Side-chain changes in an antibody Fv against sporulation protein YqfC

The target is sporulation protein YqfC from Clostridiales Family XVII. Incertae Sedis.

Target sequence (residues cited without a prefix): MSGKGRTIQRFTEILEIPPEVLVNVPRVEVVGHLQFRVENHRGLEQYEPHRVVLRIPDGRLIVTGRELVIGWIDKNELLVTGQVRSLVFKAGNL

Starting Fv (heavy chain H: and light chain L:, each numbered sequentially): VH: QVQLVQSGAEVKKPGSSVKVSCKASGYTFTNNAIEWVRQAPGQGLEWMGIIDPVDGYTDYNQRFKGRVTITADESTSTAYMELSSLRSEDTAVYYCARGLEAYGRSLDLWGQGTLVTVSS VL: DIVMTQTPLSLSVTPGQPASISCRSSQSLLGEFGLGYLHWYLQKPGQSPQLLIYEVSNRFSGVPDRFSGSGSGTDFTLKISRVEAEDVGVYYCMQYWNGTSTFGQGTKLEIK

The two are predicted to dock like this:
């Protein structure tokens, strides 16, 4: 498969993600610099107006910004609004 | 092979400063926080502060009133704790420990401890 | 600042008998969605502390199953079902809350 053919196959495979994979992957949606939403989180590690640290299955998600406010949170979802500056995925150990 | 190795014992005079180093090896330094804990002779553990090497975030036990500064050097995988305006009450063993994110920032790996003695 | 209070401060136990150590925090640690965690450590004589229990009730790797942790809100307990000679040392609870941590005063365990 040269690059074009392999790309088409990869998109098709992504669209058919098995349900069991979805429960173990964080899903992050970002709307510009205005908000982010996370599904499949494992809880907050830290919350400050300029720094939000979120546990996820394979590590942590660190979000920096200004005036970050939790819009809502439940067991599986988190919405934060404010000025979003960066999002960094990091391994949680080793 | 996974370890935290601290600098050697120090003897200091009141009013001076001490800087203890903590070198991490065997794991990716920026994946976890480094926290500092001290223990005065015959006393319990006292949490001093934290640095997260990934973004340089720090926070401190307010009991030290800004006398403690924690830094990290990613290029050498080394964290530092500096305590200034030393008093005799600061005589203690100072530990560094790794804060394990997947386990609620629990401290799973500890350095060997560094004795700092403050005397005239 | 959160204060962690351990009771008892000293405990003398006949080998083979159970032991129980309590830890109370000045504010609730268990938020529905995180931010607070509680851990237990043992410091054996002449050694650095070692992790026993993380997040209230989970035994760390290599910790014998005679150790168990429980609790919620402000009250937490470490239990040793059958104390052995190697369990001698000082036990500490530690609270993590939103970026900072606080230890209890410690509980010294001795063998009768």
């Amino acid at each position: 498969m040269s690059g074009k053919g392999r790309t088409i196959q990869r998109f098709t495979e992504i669209l058919e993600i098995p349900p069991e994979v979805l429960v173990n992957v964080p899903r992050v949606e970002v709307v510009g610099h205005l908000q982010f939403r996370v599904e499949n989180h494992r809880g907050l590690e830290q919350y400050e107006p300029h720094r939000v640290v979120l546990r996820i299955p394979d590590g942590r998600l660190i979000v920096t910004g200004r005036e970050l406010v939790i819009g809502w949170i439940d067991k599986n979802e988190l919405l934060v609004t404010g000025q979003v500056r960066s999002l960094v995925f990091k391994a949680g150990n080793l | 092979q996974v370890q935290l190795v601290q600098s050697g014992a120090e003897v200091k005079k009141p009013g001076s400063s001490v800087k203890v180093s903590c070198k991490a090896s065997g794991y990716t330094f920026t994946n976890n926080a480094i926290e500092w804990v001290r223990q005065a002779p015959g006393q319990g553990l006292e949490w001093m502060g934290i640095i997260d090497p990934v973004d340089g975030y720090t926070d401190y036990n307010q009991r030290f009133k800004g006398r403690v500064t924690i830094t990290a050097d990613e290029s050498t995988s080394t964290a530092y704790m500096e305590l200034s305006s030393l008093r005799s009450e600061d005589t203690a063993v100072y530990y560094c420990a790794r804060g394990l994110e997947a386990y609620g920032r629990s401290l799973d790996l500890w350095g060997q401890g560094t004795l700092v003695t403050v005397s005239s | 600042d959160i204060v962690m209070t351990q009771t008892p401060l000293s405990l003398s136990v006949t080998p083979g008998q159970p032991a129980s150590i309590s830890c109370r925090s000045s504010q609730s640690l268990l938020g529905e969605f995180g931010l607070g965690y509680l851990h237990w450590y043992l410091q054996k004589p002449g050694q650095s502390p070692q992790l026993l229990i993380y997040e209230v009730s989970n035994r760390f790797s290599g910790v014998p199953d005679r150790f168990s942790g429980s609790g919620s809100g402000t009250d937490f307990t470490l239990k040793i079902s059958r104390v052995e000679a190697e369990d001698v040392g000082v036990y500490y609870c530690m609270q993590y809350w939103n970026g900072t941590s606080t230890f209890g005063q410690g509980t010294k365990l001795e063998i009768k």

All structures and binding effects described here are computed predictions and would have to be confirmed by experiment.

1. The first round makes the change L:Gly99Asp in the starting design, which serves as the reference until a variant improves on it. This CDR-L3 glycine only grazes Gln46 of the target. Predicted affinity is far lower, and the change is discarded. The variant cannot be placed reliably on YqfC, so any explanation is tentative: the loop may need the flexibility of glycine, or the site may not accept a carboxylate.

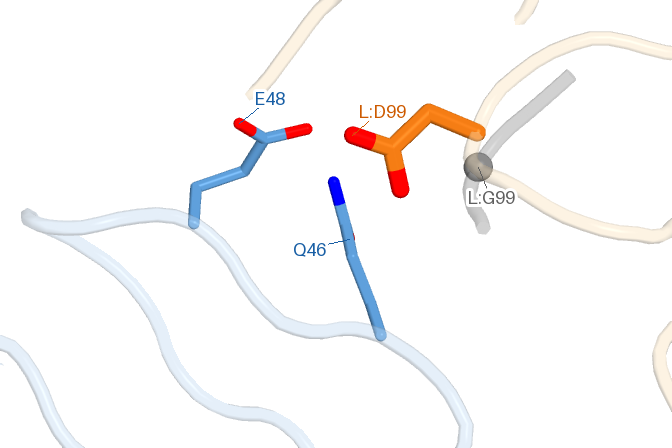
L:Gly99Asp is overlaid on the reference pose near Gln46 and Glu48, with the old residue in gray, the new one in orange and target residues in blue. Dashes in these pictures mark polar contacts in a single prediction; the text follows the consensus of the predictions, so the two can differ.

2. L:Phe33Gly removes a CDR-L1 ring that rests against Ile73, Asp74 and Lys75, from a residue that also forms a main-chain hydrogen bond with Leu44. Predicted binding is greatly reduced, and the phenylalanine stays. No dependable bound structure emerges. Glycine can still make backbone hydrogen bonds, so the likelier costs are lost nonpolar surface and a more mobile loop.

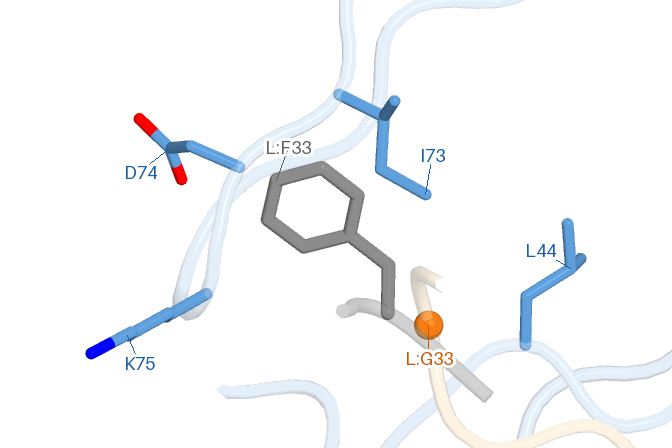
L:Phe33Gly is shown with target residues Leu44, Ile73, Asp74 and Lys75.

3. In CDR-H2, H:Tyr57Ile replaces a tyrosine that hydrogen-bonds to Gln46 and lies against Arg51. The result is a much lower predicted affinity, leaving the reference as it was. The variant's contacts are too uncertain to describe. A short, branched side chain probably cannot stand in for a flat ring that reaches both target residues.

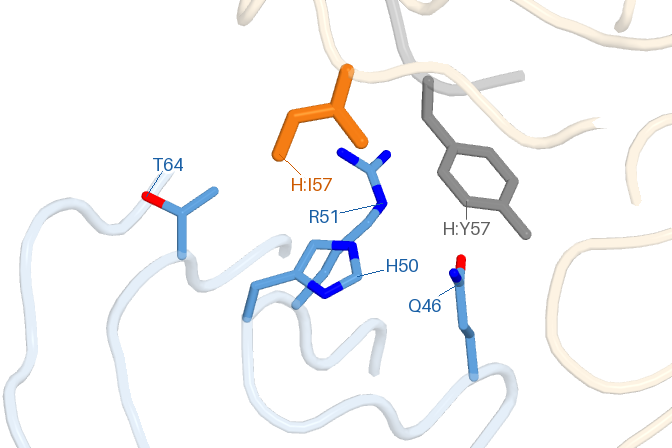
H:Tyr57Ile appears beside target residues Gln46, His50, Arg51 and Thr64.

4. H:Arg105Tyr alters a CDR-H3 arginine whose positive charge sits close to that of Arg60. Predicted binding is improved, and the variant becomes the reference. The tyrosine hydrogen-bonds to Glu45 and Arg60 and rests against Glu45, while L:Tyr37 gains its own hydrogen bond to that glutamate. The benefit plausibly combines relief of charge repulsion with a neutral, polar ring that suits acidic and basic neighbours alike.

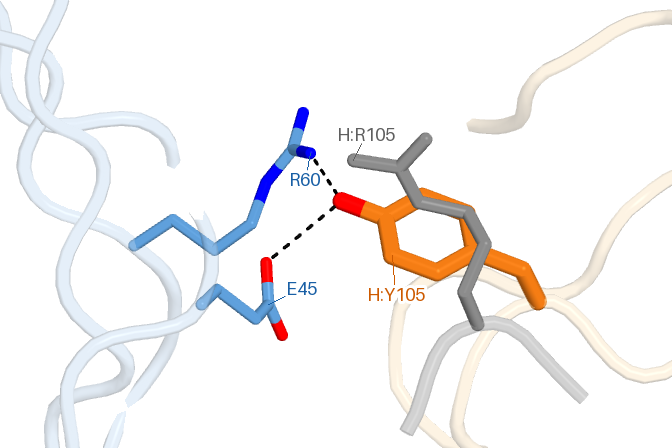
H:Arg105Tyr is drawn with Glu45 and Arg60 of the target.

5. The change H:Asn32Asp puts a charge on a CDR-H1 residue that has only marginal contact with Asn93. Predicted affinity is lower, so the asparagine is retained. The aspartate lies at the fringe of Lys90 without forming a salt bridge. These slight contacts do not explain the loss, although partly shielding an unpaired charge from water could contribute.

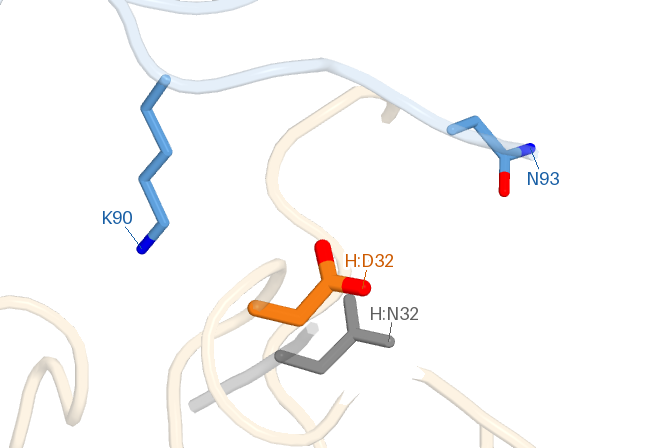
H:Asn32Asp is shown near target residues Lys90 and Asn93.

6. This round combines H:Asn31Leu/H:Asn32Tyr in CDR-H1. In the reference, H:Asn31 lies against Asn93 and H:Asn32 just brushes it. The pair sharply reduces predicted binding, and neither change is kept. No trustworthy binding geometry is obtained. Larger, more hydrophobic residues may fit poorly beside the target's C-terminal tail, but the effect cannot be assigned to either change.

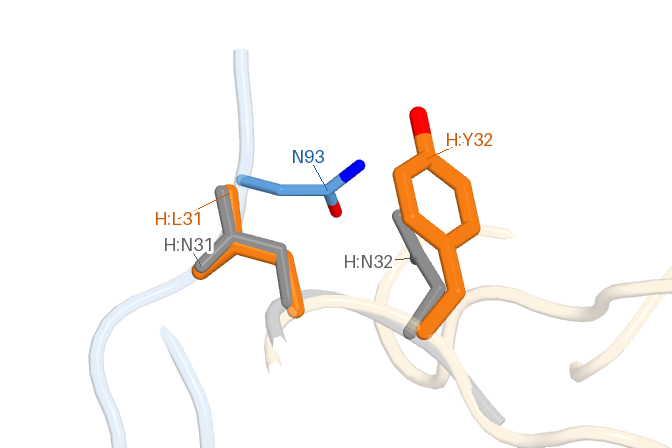
H:Asn31Leu/H:Asn32Tyr is superimposed on the reference pose beside target residue Asn93.

7. H:Asp52Leu exchanges a CDR-H2 carboxylate, which in the current reference forms salt bridges with Arg60 and Lys90, for a hydrocarbon of similar shape. Predicted affinity is far lower, and the aspartate remains. The leucine makes only glancing contact with Arg51. This basic patch appears to require a complementary charge, for which shape alone is no substitute.

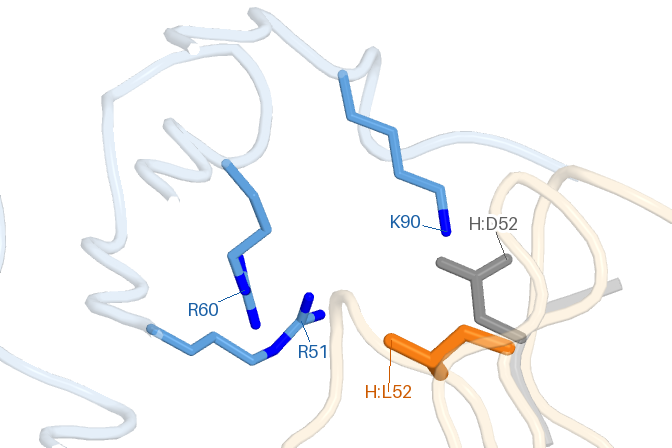
H:Asp52Leu is drawn among target residues Arg51, Arg60 and Lys90.

8. L:Gly34Leu adds a side chain at a CDR-L1 position that scarcely reaches Leu44. The variant has a higher predicted affinity and is carried forward as the reference. The leucine settles against Leu44, Glu45 and Gln46, while neighbouring L:Phe33 loses its main-chain hydrogen bond with Leu44 and its contact with Asp74. Covering more of this target strand seems to outweigh what the loop gives up in adjusting.

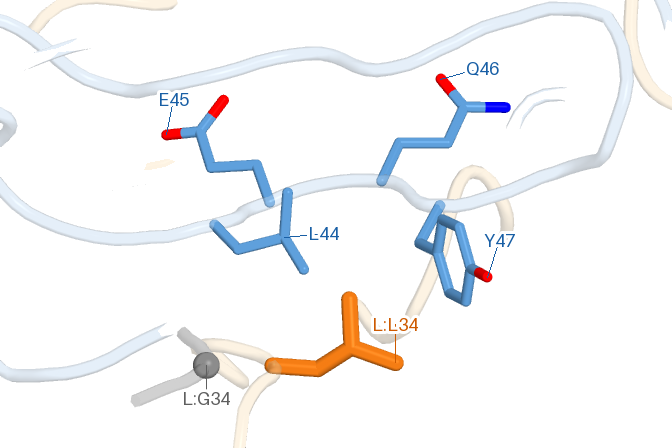
L:Gly34Leu appears alongside target residues Leu44, Glu45, Gln46 and Tyr47.

9. In CDR-H3, H:Tyr103Glu replaces a ring that leans on Leu94, the last residue of the target. Predicted binding is essentially unchanged, and the reference keeps its tyrosine. The glutamate finds no persistent partner on YqfC. The contact between the ring and Leu94 therefore seems to add little, perhaps because a chain end is mobile.

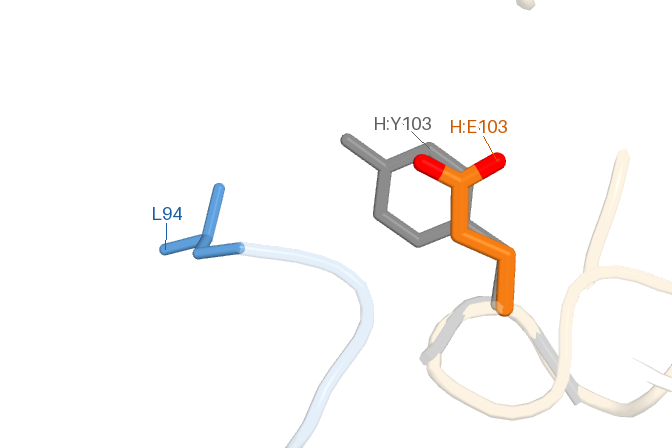
H:Tyr103Glu is shown with Leu94 of the target.

10. H:Asn32Trp/L:Phe33Glu changes both chains at once. At this stage H:Asn32 hydrogen-bonds to the backbone of Asn93, and L:Phe33 sits against Ile73. A large reduction in predicted binding follows, and both changes are dropped. The variant has no well-defined position on the target. A charge facing Ile73 and a bulky indole in place of a small amide are both plausible causes, consistent with rounds 2 and 6, but this round does not separate them.

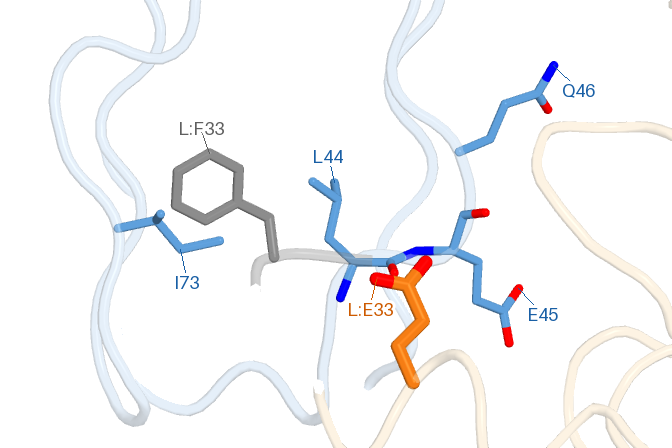
L:Phe33Glu is overlaid on the reference pose with target residues Leu44, Glu45, Gln46 and Ile73.

11. L:Leu34Phe enlarges the CDR-L1 residue that now covers Leu44, Glu45 and Gln46. Predicted affinity stays about the same, so leucine is retained. The phenylalanine contacts Leu44, Gln46 and Tyr47. L:Phe33 recovers its backbone bond with Leu44 and its contacts with Asp74 and Lys75, whereas L:Asn98 loses contact with Gln46. These shifts may offset one another, and the position appears to accept either an aliphatic or an aromatic hydrophobic group.

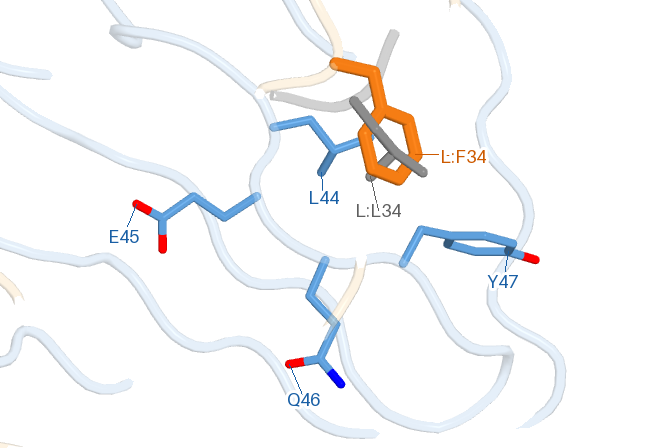
L:Leu34Phe is drawn against target residues Leu44, Glu45, Gln46 and Tyr47.

12. H:Val54Ile/H:Tyr57Trp enlarges two CDR-H2 residues. The valine touches Lys90, and the tyrosine hydrogen-bonds to Gln46 while resting on Arg51. Together the changes improve predicted binding, and both enter the reference. The isoleucine keeps the contact with Lys90, and the tryptophan lies across Gln46 and Arg51 without the former hydrogen bond. L:Asn98 no longer rests against Gln46. Broader packing is a likely reason for the gain, though neither change can be credited alone. Read with round 3, the result suggests that an aromatic face matters more than a hydroxyl at H:57.

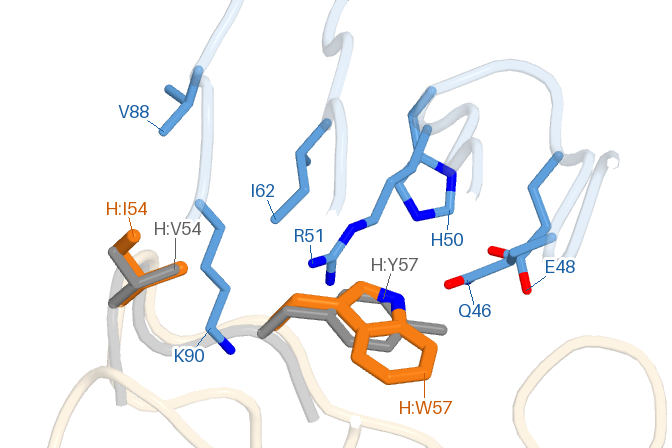
H:Val54Ile/H:Tyr57Trp is shown with target residues including Gln46, Arg51, Ile62, Val88 and Lys90.

13. H:Glu101Lys reverses the charge of a CDR-H3 residue that lies along Lys90, forms a salt bridge with it and makes a backbone hydrogen bond to Arg60. Predicted affinity is much lower, and the glutamate stays. The backbone bond survives, but the new lysine brings its positive charge close to Arg51. H:Asp52 and H:Ile54 both lose their hold on Lys90, although H:Trp57 gains a hydrogen bond and packing with Glu48. The reversal probably disrupts the whole group of interactions around Lys90 as well as adding repulsion.

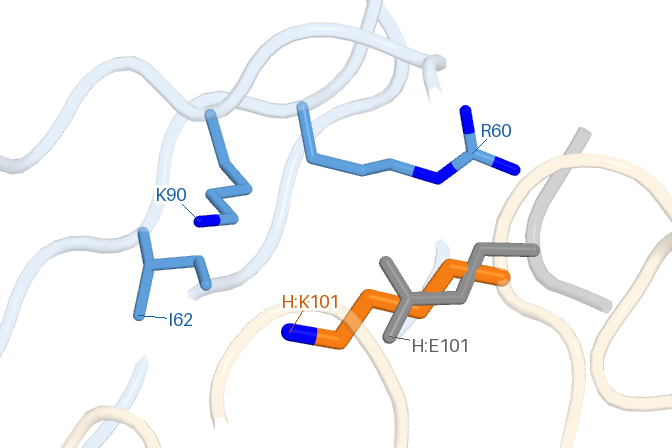
H:Glu101Lys appears with target residues Arg60, Ile62 and Lys90.

14. L:Leu35Ile/L:Tyr96Trp pairs changes in CDR-L1 and CDR-L3. The leucine contacts Gly43, Leu44, Glu45 and Arg55 and shares a main-chain hydrogen bond with Leu44, while the tyrosine only skims Glu45. There is no appreciable difference in predicted binding, and the pair is not adopted. The isoleucine preserves the backbone bond but packs only against Gly43 and Glu45. The tryptophan meets Glu45 more fully, and H:Tyr105 regains a hydrogen bond to Arg60 that had lapsed in the reference. Gains and losses may cancel, or each change may matter little.

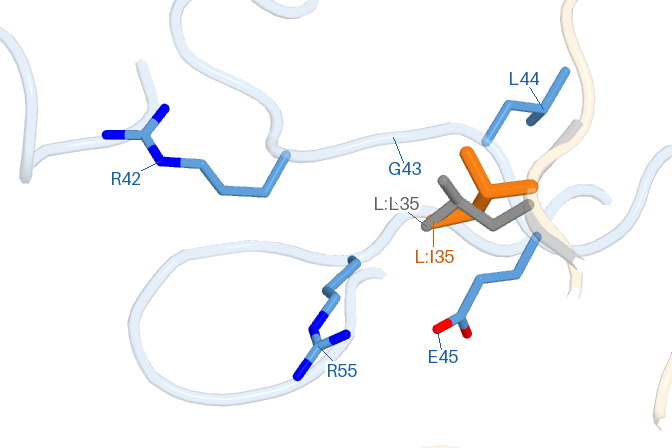
L:Leu35Ile is drawn with target residues Arg42, Gly43, Leu44, Glu45 and Arg55.

15. L:Tyr37His places a smaller ring at a CDR-L1 position where tyrosine hydrogen-bonds to Glu45 and Arg55 and also presses against Glu45. Predicted binding is reduced, so the tyrosine is kept. Histidine maintains only the hydrogen bond to Glu45, and L:Leu35 loses its contacts with Gly43, Glu45 and Arg55. The longer tyrosine seems both to span the two charged residues and to support the adjacent part of the loop.

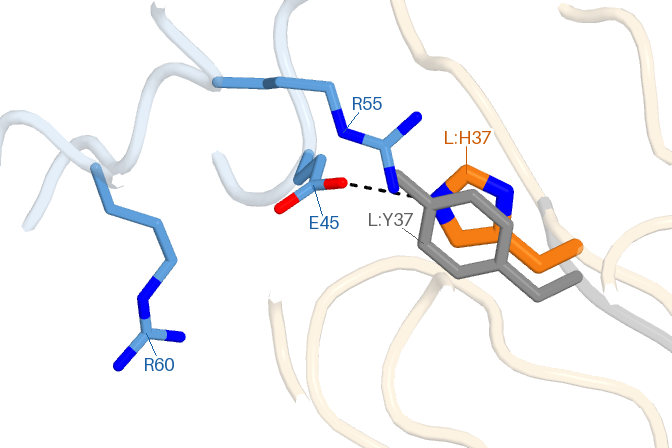
L:Tyr37His is shown beside target residues Glu45, Arg55 and Arg60.

16. H:Asn31Asp introduces a carboxylate at a CDR-H1 position that now has only faint contact with Lys90, Ala91 and Asn93. Predicted affinity is effectively unchanged, and the reference stands. The aspartate makes the same faint contacts and forms no salt bridge. It is probably too peripheral to benefit from the charge on Lys90.

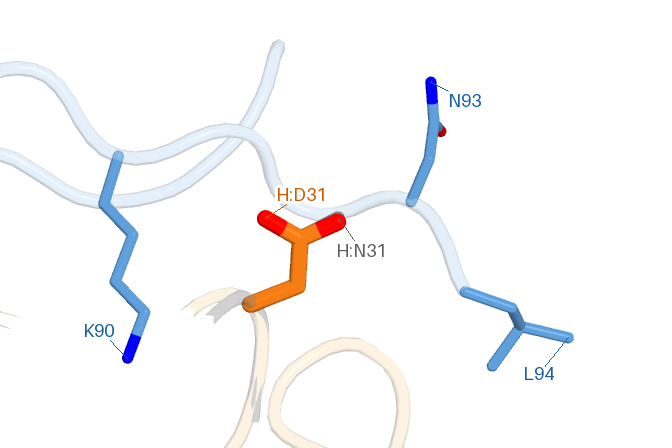
H:Asn31Asp appears near target residues Lys90, Asn93 and Leu94.

The best design overall is the reference established in round 12, which carries H:Val54Ile/H:Tyr57Trp/H:Arg105Tyr/L:Gly34Leu. Its predicted affinity is far higher than that of the starting design, although its interface is modelled with only moderate confidence.

Final sequence: VH: QVQLVQSGAEVKKPGSSVKVSCKASGYTFTNNAIEWVRQAPGQGLEWMGIIDPIDGWTDYNQRFKGRVTITADESTSTAYMELSSLRSEDTAVYYCARGLEAYGYSLDLWGQGTLVTVSS VL: DIVMTQTPLSLSVTPGQPASISCRSSQSLLGEFLLGYLHWYLQKPGQSPQLLIYEVSNRFSGVPDRFSGSGSGTDFTLKISRVEAEDVGVYYCMQYWNGTSTFGQGTKLEIK

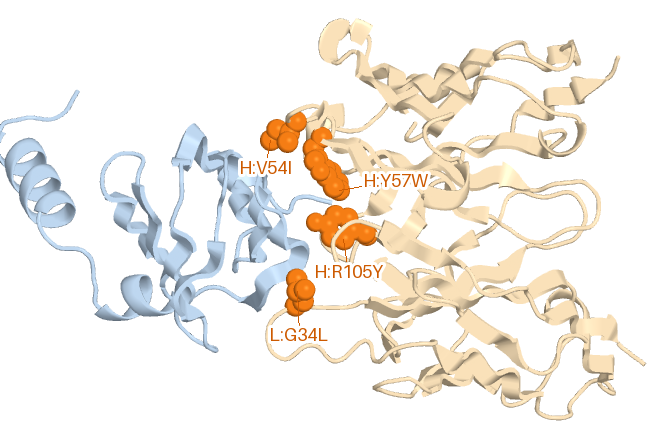
The whole final complex shows the target in pale blue and the Fv in pale orange, with the side chains that differ from the start as orange spheres.

Against YqfC, the predictions favor a binder that engages two neighbouring surfaces. The first is the basic patch of Arg51, Arg60 and Lys90, which calls for acidic side chains close enough to form salt bridges. H:Asp52 and H:Glu101 are the best-supported examples, and H:Asp55 pairs with Arg51 in the model but is untested. Beside these charges, the favored combination is isoleucine at H:54 against Lys90 and a broad aromatic ring at H:57 across Gln46 and Arg51.

The second surface is the strand from Gly43 to Tyr47, with Arg55 and Ile73 nearby. Here the predictions favor hydrophobic cover from CDR-L1: phenylalanine at L:33, leucine or phenylalanine at L:34, and an aliphatic residue at L:35 whose backbone pairs with Leu44. They also favor tyrosines at L:37 and H:105, which both pack against Glu45 and hydrogen-bond to it. The salt bridge from L:Glu55 to Arg55 appears in the starting and final models, but its contribution is untested.

The same predictions argue against positive charge at H:101 or H:105, removal of the acid at H:52, smaller side chains in place of the rings at H:57, L:33 and L:37, and aspartate at L:99 or H:32. Bulky residues in CDR-H1 are also suspect, though they appear only in paired changes. Acids at the peripheral positions H:31 and H:103 bring no predicted gain, so negative charge appears useful only where it directly meets a basic residue of the target.